Target, the GIY-YIG catalytic domain protein from [Eubacterium] brachy: MSVINYVYILECSDNTLYTGWTTDLKKRISAHNSGKGAKYTKSRLPVKLVYFESFSVENFKRTPTDFGCTDPAVRCKKAATAREYAIKKLSKKEKLKLMSGFKLPEDFR

Starting minibinder, 66 residues: SFKEEFRKRAKKFGDPKMDSIAEKVLKKSGGDKEKVEKELIKMSIFASPKDFLIIFELLGIVEYIQ

The two are predicted to dock like this:
């Protein structure tokens, strides 16, 4: 079974944005809203999911075999955590631009 | 050379967008490995989700070439 790595943005109660990474998006959001998430979000509840990106192991199986392989699952996690770091460096204005046009799927309401 | 090996390996993905990004970074960096890596990291910070995956794979190529 393939694990999906998510990089996500939450809108906090003070209208600030929090960027995170997880392999279980619904569970992580629930943890945040129950006060068992990050220190930052704990004082800014409730939070809501406003953006995410999915990193599937399938996207990393296309690497040519003559490269001396790292496990596609390892590469997938590395990509997701690198993306989380990159998004964290964006200003709020830049994050809002990144999010523009994003529509939250119904099953994440 | 690094330049030739980087271009050759990028082409093995069969992705025209990756070829385009690879040529762009080679032009900006003069084909030097460390400069290519630095430019790719800079590009990755502001990349779209789709372009980020391409840049991430290109960084993997840089790491692979000794």
């Amino acid at each position: 079974m393939s694990v999906i790595n998510y990089v996500y943005i939450l809108e906090c109660s003070d209208n600030t944005l929090y960027t995170g990474w997880t392999t279980d998006l619904k569970k992580r959001i629930s943890a945040h809203n129950s006060g068992k998430g990050a220190k930052y979000t704990k004082s800014r509840l409730p939070v809501k999911l406003v953006y995410f990106e999915s990193f599937s192991v399938e996207n990393f199986k296309r690497t040519p075999t003559d490269f001396g392989c790292t496990d596609p699952a390892v590469r997938c996690k590395k990509a997701a955590t690198a993306r989380e770091y990159a998004i964290k460096k964006l200003s709020k204005k830049e994050k809002l631009k990144l999010m523009s046009g994003f529509k939250l799927p119904e099953d994440f309401r | 050379s690094f330049k030739e090996e980087f271009r050759k390996r990028a082409k093995k993905f069969g992705d025209p967008k990756m070829d385009s990004i690879a040529e762009k970074v080679l032009k900006k960096s003069g084909g030097d490995k460390e400069k290519v890596e630095k430019e790719l990291i800079k590009m990755s910070i502001f990349a779209s989700p789709k372009d980020f995956l391409i840049i991430f794979e290109l960084l993997g190529i840089v790491e692979y070439i000794q």

The site on the target combines a helical face (including K78, A79, A82 and R83), the strand residues E53 and F55, and a loop running from R62 to F67, with L90 and E94 to one side. The binder meets it mainly through helices 1 and 4 and the end of helix 3. All structures and effects here are computed predictions, plausible but unmeasured. Each variant is compared with the parent sequence, the best design up to that point.

## Glycine at 52

F52, in binder helix 4, rests against the target's F55, A79, A82 and R83. What does F52G do?

Result: Predicted affinity decreases, and the binder has no reliable placement. Glycine probably leaves a gap where the ring sat and may loosen the helix. The parent stays.

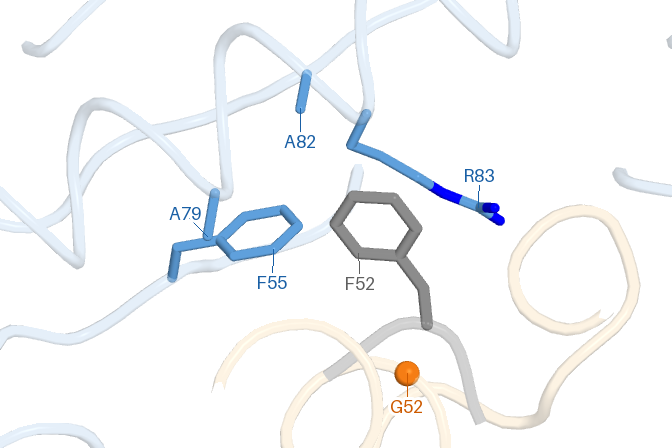
F52G beside target F55, A79, A82 and R83, with the old side chain gray, the new one orange and target residues blue. Dashes in these pictures mark polar contacts in a single prediction; the text goes by what most predictions agree on, which may be fewer bonds.

## Leucine at 52, histidine at 56

One turn beyond F52, the binder's F56 contacts the target's F60, K78 and A79. How does F52L+F56H fare?

Result: The pair is predicted to be severely damaging and is dropped. No dependable pose emerges. Smaller leucine and more polar histidine likely cover this greasy surface poorly, though their effects cannot be separated.

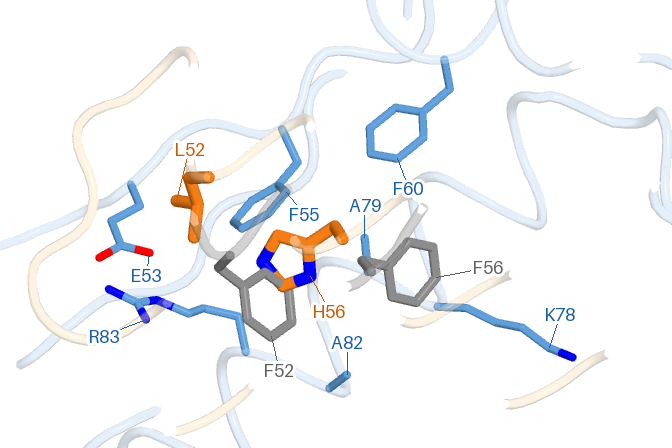
F52L+F56H among target F55, F60, K78, A79, A82 and R83.

## Leucine at 49

The binder's P49, early in helix 4, touches the target's E53. Does P49L change anything?

Result: It is predicted to be tolerated, and the parent is retained. Leucine also reaches target F55, but that hydrophobic contact brings no clear gain.

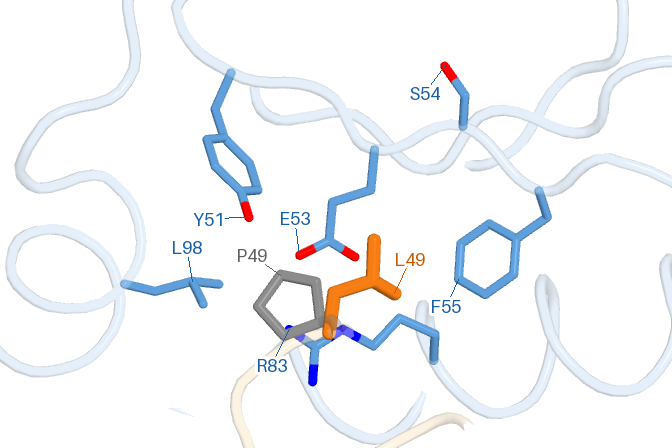
P49L near target E53 and F55.

## Asparagine at 12

K12, in binder helix 1, forms a salt bridge with the target's D66. What happens with K12N?

Result: Predicted affinity holds steady, so the parent stays. Asparagine only grazes target P64 and D66, suggesting that the bridge contributes little.

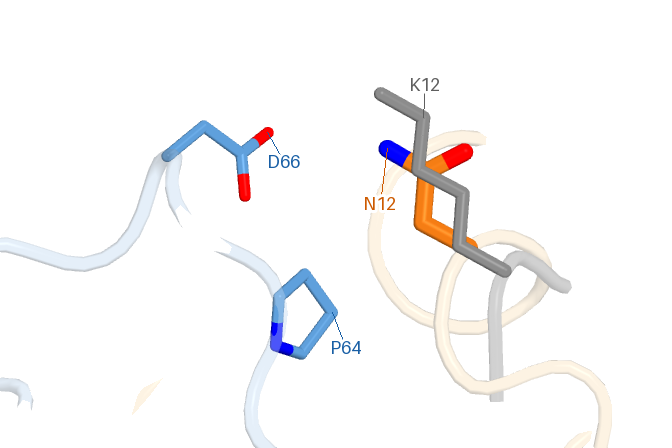
K12N next to target P64 and D66.

## Glutamate at 56

The binder's F56 lies against the target's F60, K78 and A79. Can F56E do that job?

Result: The variant underperforms in silico and is set aside, with its pose uncertain. Although target K78 offers a positive charge, a carboxylate is probably a poor replacement for a ring against nonpolar surface.

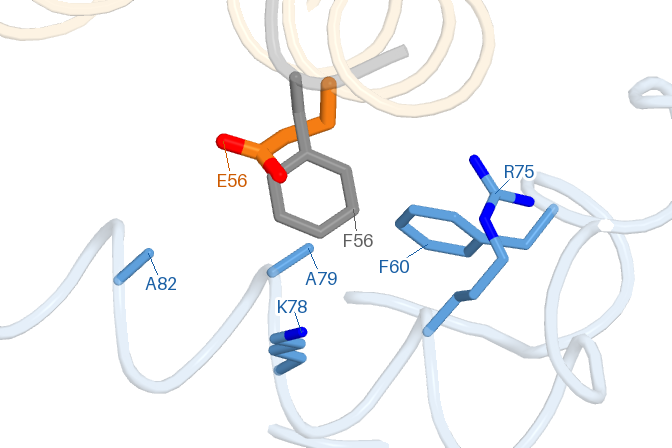
F56E facing target F60, R75, K78, A79 and A82.

## Lysine at 46

F46, in the binder loop after helix 3, leans on the target's L90 and E94. What does F46K bring?

Result: It is predicted to boost binding and joins the parent sequence. Lysine forms a salt bridge with target E94, and a complementary charge plausibly suits this spot better than a ring. Binder I45 also gains target A86, while binder F52 loses target A79.

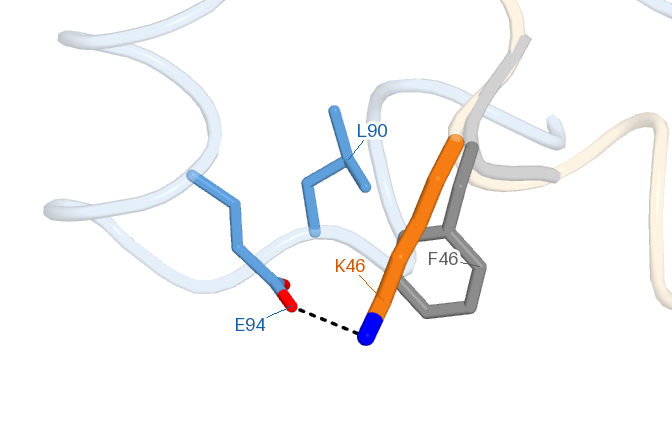
F46K beside target L90 and E94.

## Tryptophan at 13, leucine at 49

F13, in binder helix 1, contacts the target's R62, T63, P64 and F67, while binder P49 touches target E53. How does F13W+P49L compare?

Result: The pair comes out ahead in the prediction, and both substitutions are carried forward. Tryptophan lies against target R62 and P64, with a backbone hydrogen bond to R62, and leucine again adds target F55. Binder F52 and F56 lose target F55 and A82, respectively. Since P49L alone was neutral, tryptophan is the likelier contributor, although this variant does not isolate it.

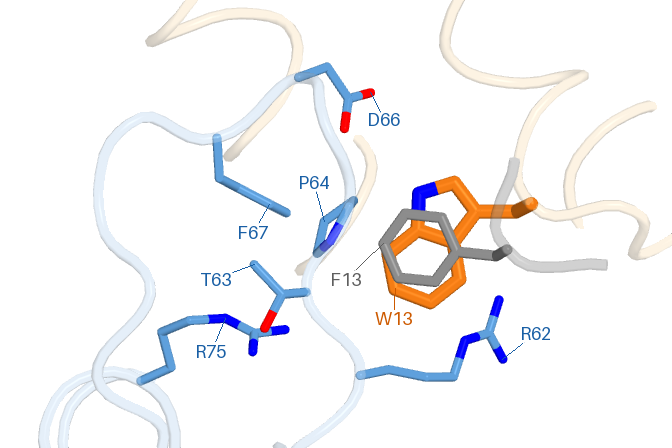
F13W against target R62, T63, P64 and F67.

## Leucine at 9

R9, in binder helix 1, now rests on the target's D66. Does R9L matter?

Result: The prediction is essentially unchanged, as is the parent. Leucine makes no lasting target contact, so arginine's packing here seems dispensable.

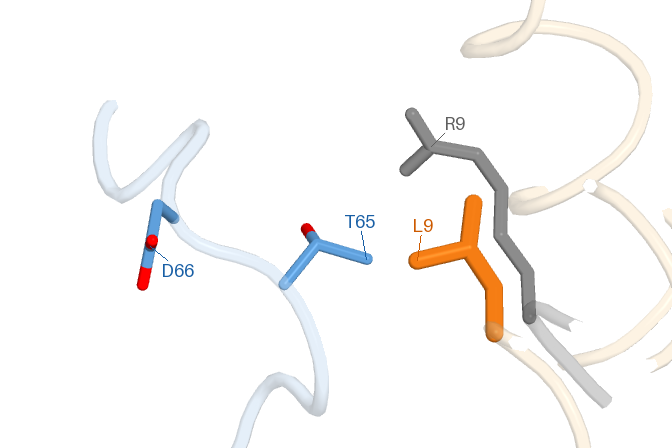
R9L near target T65 and D66.

## Valine at 45, arginine at 46

I45, in binder helix 3, contacts the target's A86 and K89, and binder K46 pairs with target E94. What about I45V+K46R?

Result: Predicted affinity decreases, and neither is kept. Arginine preserves the salt bridge, but the shorter valine loses target A86. Lost packing is a reasonable explanation, though arginine may share the cost.

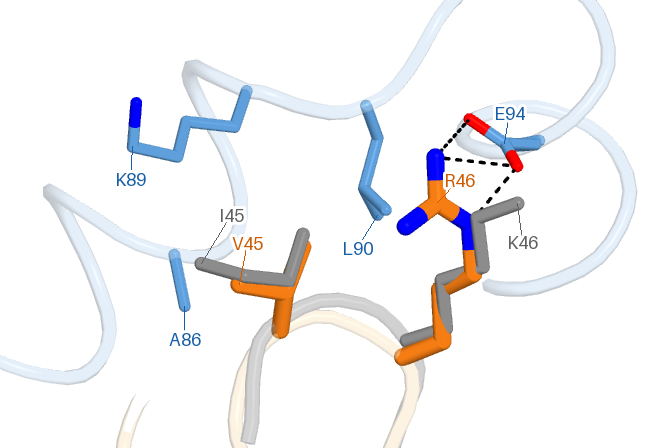
I45V+K46R with target A86, K89, L90 and E94.

## Lysines at 9 and 45

Binder R9 touches target D66, and binder I45 sits on target A86 and K89. How does R9K+I45K perform?

Result: It comes out behind in the prediction and is discarded. Binder K9 shifts to target T65, K45 merely brushes target A86 and L90, and K46 loses its packing against target E94. Placing a positive charge near target K89 may be unfavorable, but neither substitution is isolated.

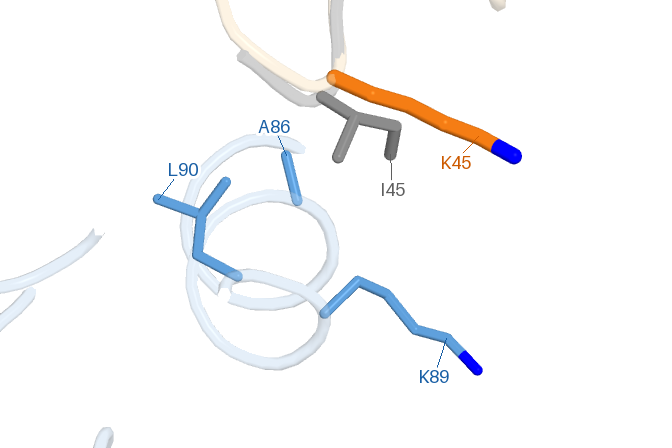
I45K near target A86, K89 and L90.

## Glutamate at 32

D32 lies in a binder loop with no persistent target contact. Does D32E have an effect?

Result: It is predicted to be tolerated, and the parent stands. Glutamate also stays clear of the target. Binder W13 loses its hydrogen bond and packing with target R62 at no evident cost, a shift this distant substitution does not readily explain.

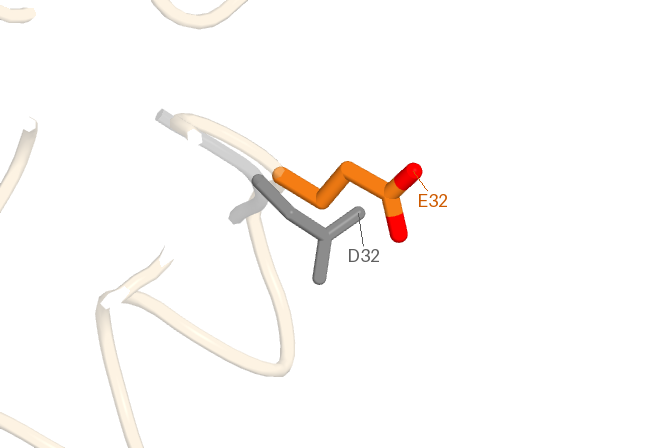
D32E, with no target residue close enough to be drawn.

## Proline at 49, leucine at 56

Binder L49 contacts target E53 and F55, while binder F56 contacts target F60, K78 and A79. What follows from L49P+F56L?

Result: The pair is predicted to diminish binding sharply and is rejected. The binder has no trustworthy placement. Earlier designs accommodated proline at 49, so suspicion falls on losing the ring at 56, whose breadth leucine may not match.

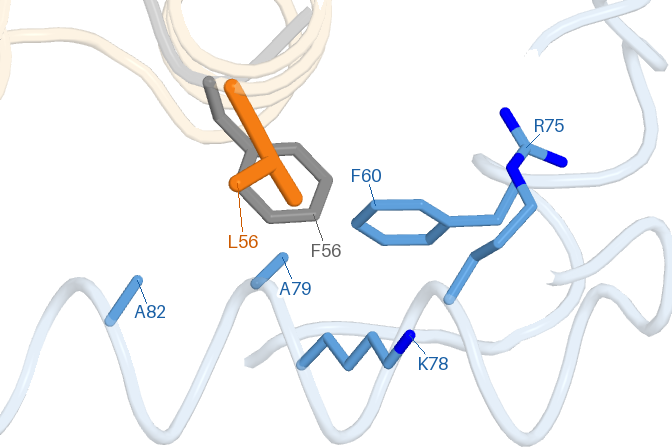
F56L among target F60, R75, K78, A79 and A82.

## Lysine at 9, valine at 52

Binder R9 touches target D66, and binder F52 now rests on target A82 and R83. How does R9K+F52V turn out?

Result: It underperforms badly in silico, leaving the parent in place. The pose is again unresolved. Because position 9 tolerated leucine, valine is the likelier cause, being much smaller than phenylalanine and less suited to a helix.

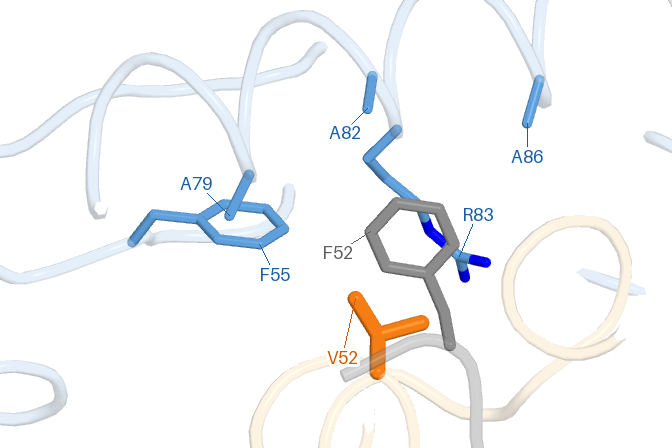
F52V facing target F55, A79, A82, R83 and A86.

## Serine at 57

E57, in binder helix 4, now forms a salt bridge with the target's R75. What does E57S do?

Result: Predicted affinity is about the same, and the parent is kept. Serine only skims target F67. The lost bridge may be worth little because water competes for both charges.

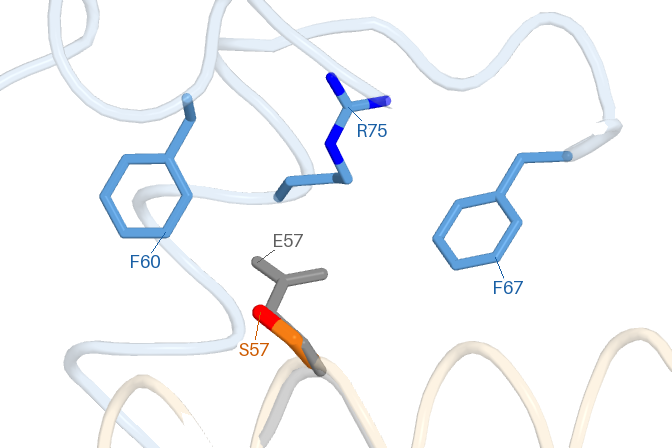
E57S near target F60, F67 and R75.

## Threonine at 60

G60, in binder helix 4, makes only glancing contact with the target's F67. How does G60T fare?

Result: It is predicted to be advantageous and enters the parent sequence. Threonine packs against target P64, probably filling space that glycine left open. Elsewhere, binder R9 gains a salt bridge with target D66, binder W13 reaches target T63, and binder F56 reaches target R75.

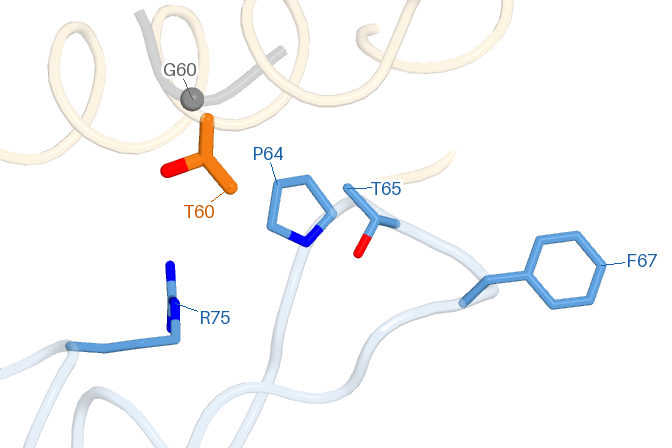
G60T beside target P64, T65, F67 and R75.

## Phenylalanine at 13

The binder's W13 contacts the target's R62, T63 and P64, with a backbone hydrogen bond to R62. What happens on reverting it with W13F?

Result: Predicted affinity decreases steeply, so tryptophan stays. Phenylalanine touches target T63, P64 and F67 but loses R62. The binder's R9–D66 salt bridge and F56–R75 contact with the target also disappear. The larger ring probably seats the whole loop better, since losing the R62 contacts in the D32E variant cost little.

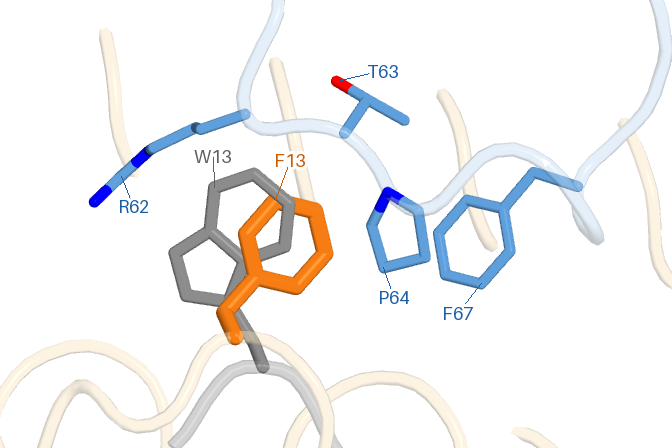
W13F against target R62, T63, P64 and F67.

## What this target wants

The best design carries F13W+F46K+P49L+G60T. It comes out far ahead of the start in the prediction, with a confidently modelled interface.

Its sequence: SFKEEFRKRAKKWGDPKMDSIAEKVLKKSGGDKEKVEKELIKMSIKASLKDFLIIFELLTIVEYIQ

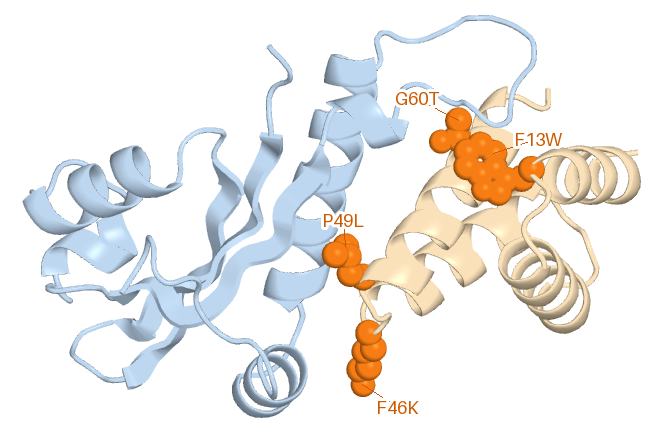
The final complex, with the target pale blue, the binder pale orange and side chains that differ from the start as orange spheres.

The predictions favor phenylalanine at binder positions 52 and 56, the first over target A82 and R83, the second over target F60, R75, K78 and A79. Against the target's R62–P64 stretch, they favor tryptophan at 13 and threonine at 60. At the other edge, they favor lysine at 46 opposite target E94 and, less certainly, isoleucine at 45 against target A86 and K89.

Binder positions 9, 12, 32, 49 and 57 each accepted a single substitution with little predicted change, so not every salt bridge needs preserving. The changes to avoid are shrinking the ring at 13 and putting smaller or polar side chains at 52 or 56. Every variant that replaced either of those two phenylalanines fell behind in the prediction and lost a reliable pose.